The binder covered a surface of beta strands and adjoining loops, rich in aromatic side chains, on a membrane-binding protein from Alphaproteobacteria. All structures and binding outcomes here were computed, not measured.

Target sequence: MNRLTPILLTTLLCLTSSIALGETVSTSDLEKRSGIIYKKKSNIPFTGSVKGSSVDGYFFKKTYKNGQVAGPYESYHKNGQLWFRGSFKNGKYEGRWESYYSDGRLNHQYTGTYKNGEKISD

Starting nanobody: QVQLQESGGGLVQAGGSLRLSCATSTHTYIPLYFAWFRQAPGKEREFVAVLDVSEGTTDYANSVKNRFTISRDNAKNTVYLQMNSLKPEDTAVYYCAAEDVATDYVGQKFRFNWGQGTQVTVSS

Numbering ran sequentially along each chain, without an antibody scheme. All edits were to the binder.

The first variant carried D104L in CDR3, where Asp104 had formed a salt bridge with target Lys32 and a hydrogen bond with target Tyr64. The predicted effect on affinity was detrimental. No reliable pose emerged, but leucine can make neither bond, which probably explained the loss.

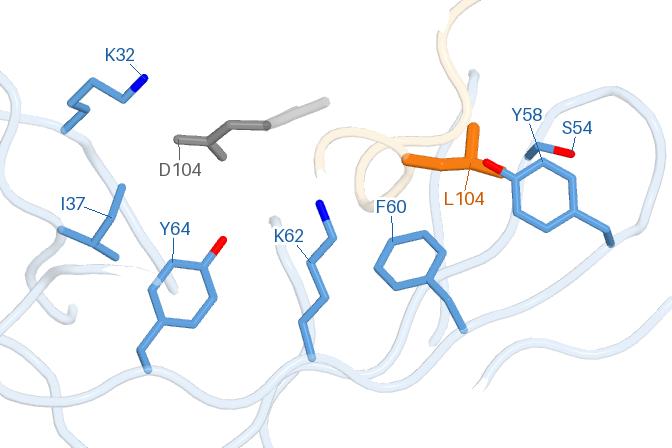
D104L laid onto the earlier pose near target Lys32 and Tyr64, with the old side chain gray, the new one orange and target residues blue. Only one of the repeated predictions is pictured each time, with dashes for its possible hydrogen bonds; the description keeps to bonds found in a majority of the models.

The next variant combined T28Y in CDR1, D59E in CDR2, and G107S and K109V in CDR3. Only Thr28 had made steady contact, against target Gly117 and Glu118. The variant was expected to fall short of the starting design in binding. Its placement was uncertain, and no single edit could be blamed.

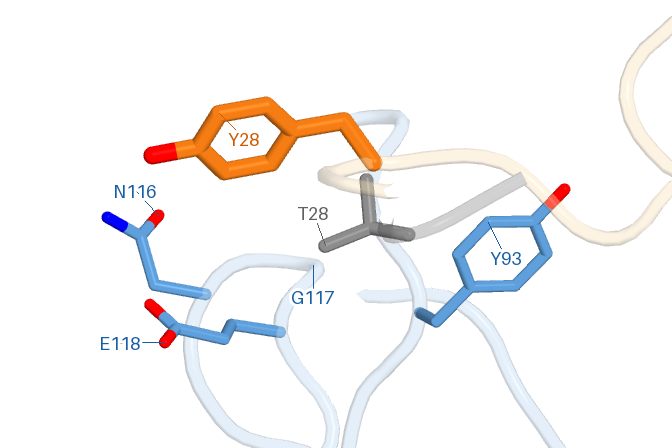
T28Y near target Gly117 and Glu118.

L32F changed a CDR1 leucine that rested against target Tyr58, Trp83 and Phe84. Predicted affinity went down. No dependable complex was obtained; a rigid ring may have fitted poorly among those aromatics with the loop as it then stood.

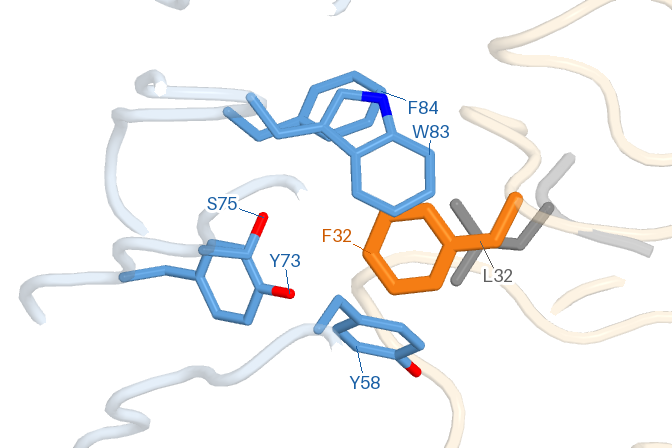
L32F near target Tyr58, Trp83 and Phe84.

Y29V replaced a CDR1 tyrosine that only grazed target Tyr93 and Tyr110. The edit was computed to harm binding. The pose was unresolved, and such light contacts did not explain the loss.

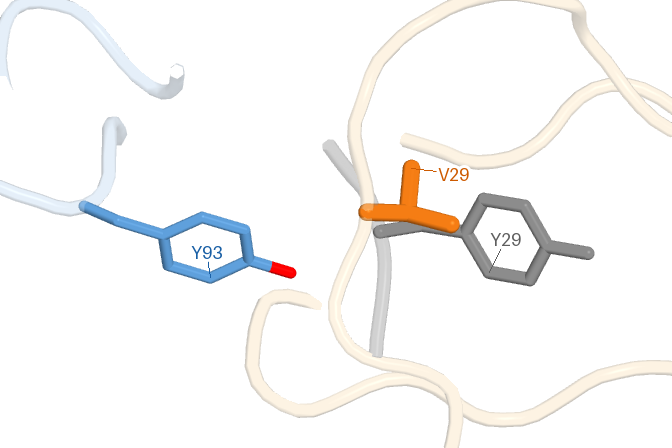
Y29V beside target Tyr93.

Q108G removed a CDR3 side chain that had no lasting contact with the target. The variant was expected to bind better than the start and became the best design so far. Gly108 made no steady contact either. Elsewhere, binder Thr28 gained a hydrogen bond to target Glu118, and binder Leu32 lost its packing against target Tyr58. Glycine allows unusual backbone angles and may have eased the loop's conformation.

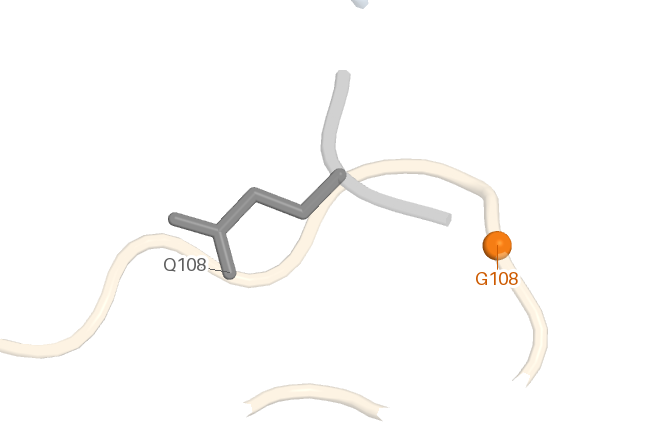
Q108G, with the old binder laid onto the new pose and no target residue near enough to draw.

I30G and L32Y were then made together in CDR1. Ile30 had packed against target Phe84, Tyr93, Tyr110 and Tyr114, its backbone hydrogen bonding to that Tyr93, while Leu32 had touched target Trp83 and Phe84. Predicted affinity fell sharply below that of the best design so far. No trustworthy pose was found, and this variant alone could not separate the edits.

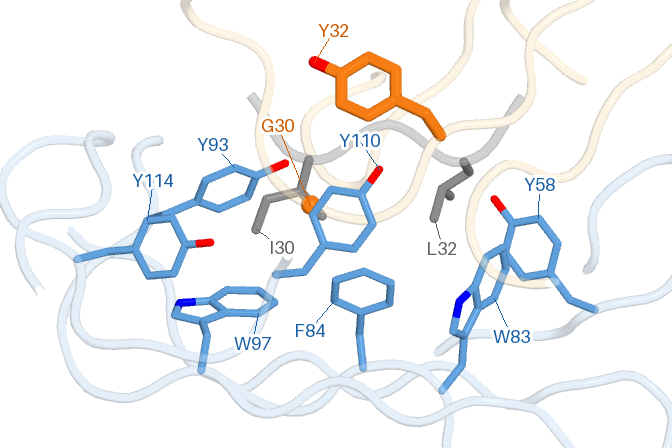
I30G and L32Y near target Trp83, Phe84, Tyr93 and Tyr110.

L32Y alone replaced the leucine lying against target Trp83 and Phe84. The modelled effect on affinity was strongly detrimental. The binder could not be placed reliably. As with phenylalanine, this version of the binder seemed to accommodate a ring here poorly.

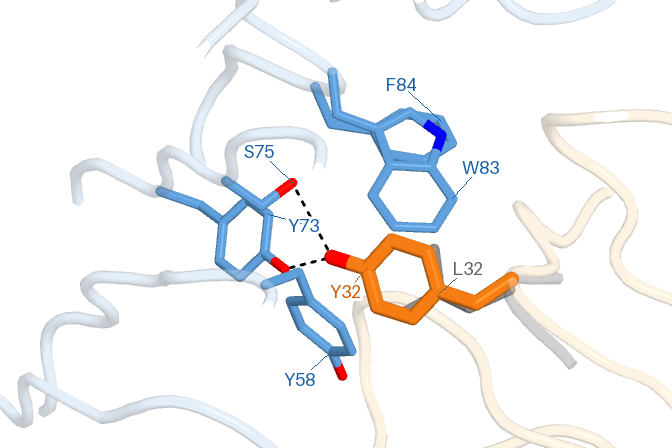
L32Y near target Tyr58, Trp83 and Phe84.

I30G alone removed the side chain touching target Phe84, Tyr93, Tyr110 and Tyr114. The variant was expected to bind far more weakly than the best design so far, so either edit of the pair sufficed for a large loss. Its pose was uncertain, but glycine probably gave up hydrophobic packing and loosened CDR1.

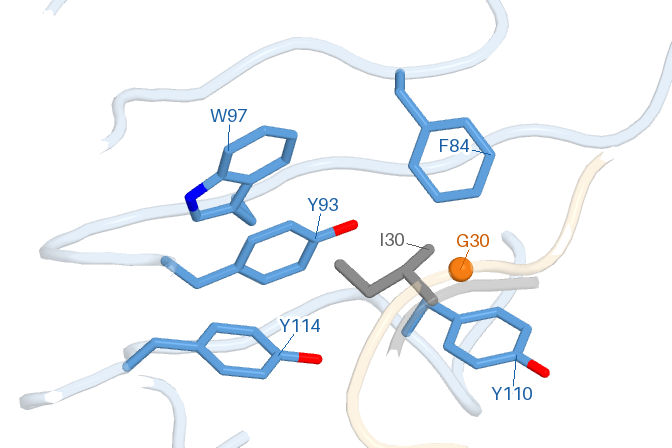
I30G near target Phe84, Tyr93, Tyr110 and Tyr114.

V101P and F110R came together in CDR3. Val101 had packed against target Tyr73, Phe84, Tyr93 and Trp97, with a backbone hydrogen bond to target Lys62; Phe110 had no steady partner on the target. Predicted affinity went up, and both edits were carried forward.

Binder Pro101 kept the backbone bond and traded target Phe84 for Phe88, while binder Arg110 formed a salt bridge with target Asp56. Binder Arg72, Asp100 and Gly107 gained hydrogen bonds to target Tyr110, Tyr93 and Leu30, respectively, and binder Ile30 lost its backbone bond. Proline may have stiffened the loop while arginine complemented an acidic site, but neither edit was tried alone.

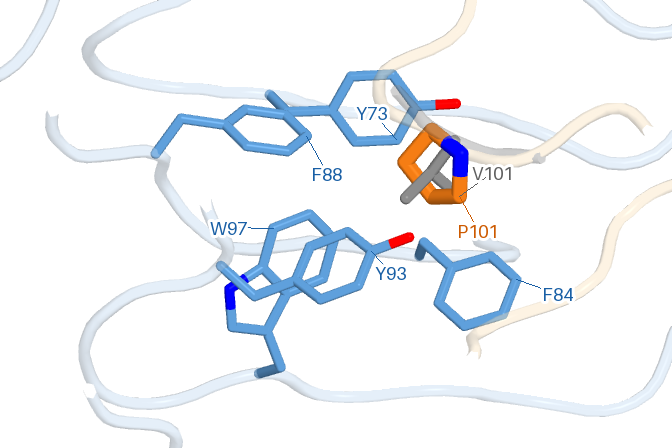
V101P among target Tyr73, Phe84, Phe88, Tyr93 and Trp97.

P31R replaced a CDR1 proline that lay against target Tyr110. Little effect on affinity was expected, and the edit was not kept. Arg31 only brushed that ring. Binder Arg72 and Asp100 lost their hydrogen bonds, and binder Thr28 its packing against target Glu118, so the contacts did not explain the even result.

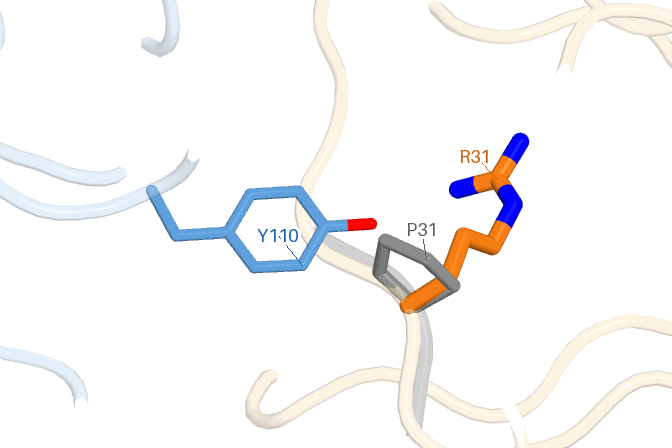
P31R beside target Tyr110.

D52R reversed the charge of a CDR2 residue in marginal contact with target Trp83. The variant was expected to bind about as well as the best design so far and was set aside. Arg52 packed against target Asp56 and formed a salt bridge with it, perhaps adding little because binder Arg110 already paired with that charge.

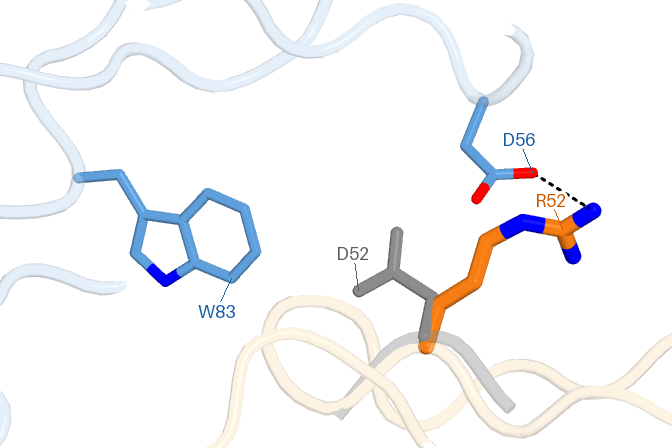
D52R near target Asp56 and Trp83.

P101W changed the CDR3 proline that sat against target Tyr73, Phe88, Tyr93 and Trp97 and bonded through its backbone to target Lys62. Predicted affinity dropped steeply. No credible pose remained; a site that accepted valine and proline probably lacked room for tryptophan.

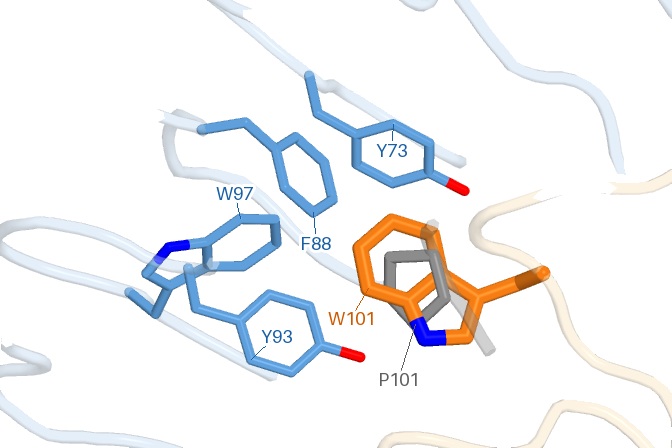
P101W among target Tyr73, Phe88, Tyr93 and Trp97.

L32V shortened the CDR1 leucine, which at this stage touched target Tyr58, Trp83 and Phe84. No appreciable effect on affinity was predicted, and leucine stayed. Val32 kept target Tyr58 and Trp83 but lost Phe84, which binder Pro101 picked up, and binder Ile30 regained its backbone bond to target Tyr93. These shifts may have cancelled out.

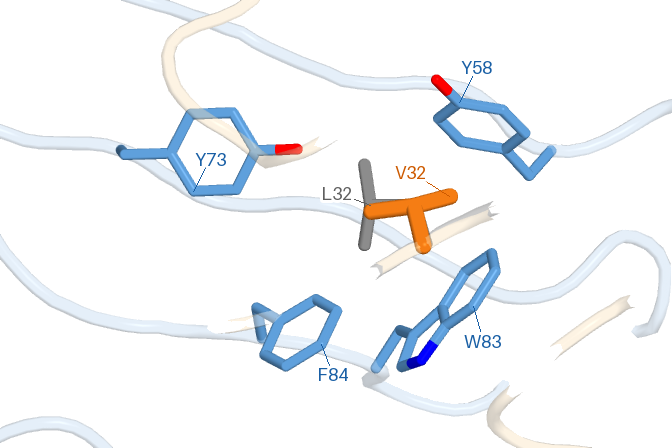
L32V near target Tyr58, Trp83 and Phe84.

T26N altered a CDR1 threonine that scarcely reached target Glu118. The variant was expected to roughly match the best design so far in binding and was not retained. Asn26 had no steady contact, consistent with a peripheral position.

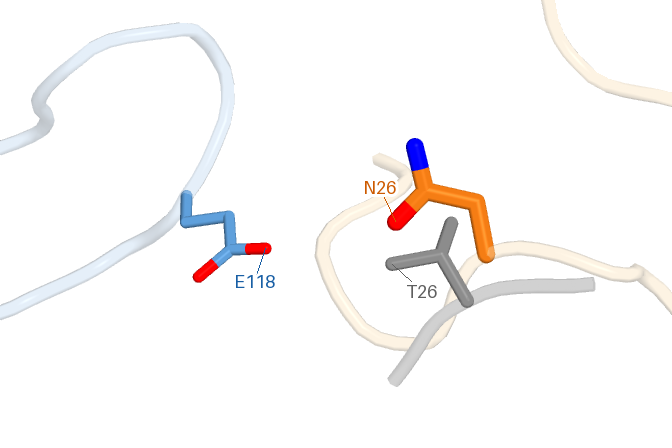
T26N near target Glu118.

Another variant joined T28N, Y29L and L32Y in CDR1 with A102S in CDR3. Thr28 had hydrogen bonded to target Glu118 and the target Gly117 backbone, and Tyr29 had skimmed target Tyr93 and Tyr110. Leu32 had packed against target Tyr58, Trp83 and Phe84, and Ala102 against target Phe88. Predicted affinity rose, and all four edits were kept.

Binder Asn28 now rested on target Gly117, Leu29 on target Tyr93, Tyr32 on target Trp83 and Phe84, and Ser102 on target Phe88. New hydrogen bonds linked the binder Pro31 backbone to target Tyr110 and binder Glu55 to the backbone of the target's own Ser102. Binder Pro101 gained target Phe84, while binder Ile30 left target Phe84, Tyr93 and Tyr114. A rearranged CDR1 may have made room for the previously harmful tyrosine, though no edit could be credited alone.

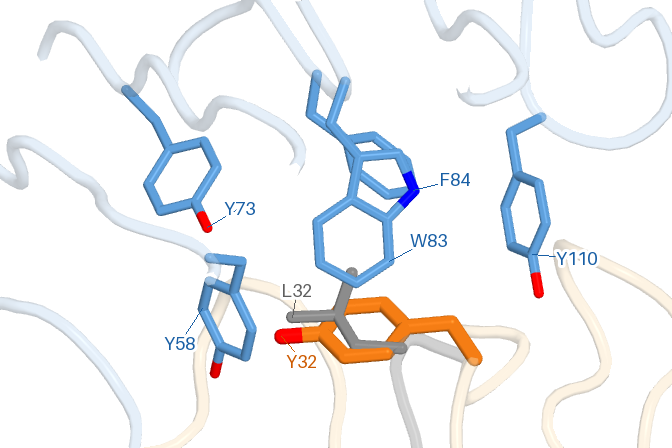
L32Y near target Tyr58, Trp83, Phe84 and Tyr110.

That variant was the best overall, with a confidently modelled interface and predicted binding far better than the start. It carried T28N, Y29L, L32Y, V101P, A102S, Q108G and F110R.

Final sequence: QVQLQESGGGLVQAGGSLRLSCATSTHNLIPYYFAWFRQAPGKEREFVAVLDVSEGTTDYANSVKNRFTISRDNAKNTVYLQMNSLKPEDTAVYYCAAEDPSTDYVGGKRRFNWGQGTQVTVSS

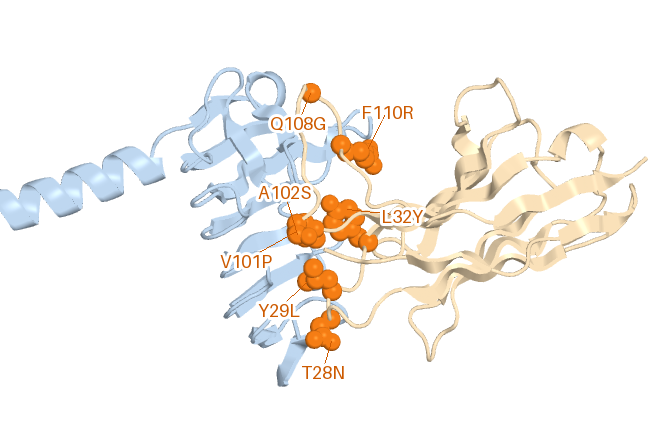
The final complex, with the target pale blue, the binder pale orange and side chains that differ from the start as orange spheres.

In CDR3, the predictions favored a compact nonpolar residue at binder position 101 among the target's aromatic rings, aspartate at 104 facing target Lys32 and Tyr64, and glycine at 108. Arginine at 110, opposite target Asp56, was favored together with proline at 101, while a further arginine at 52 added little. Binder Glu99, Thr103, Tyr105 and Val106 also carried the interface but were never varied.

In CDR1, the predictions favored keeping isoleucine at 30 and maintaining hydrophobic contact with target Trp83, Phe84 and Tyr93. Binder position 32 accepted leucine or valine, and tyrosine only alongside other edits. The predictions argued against an aromatic introduced alone at 32, valine at 29, glycine at 30, tryptophan at 101 and leucine in place of the charge at 104.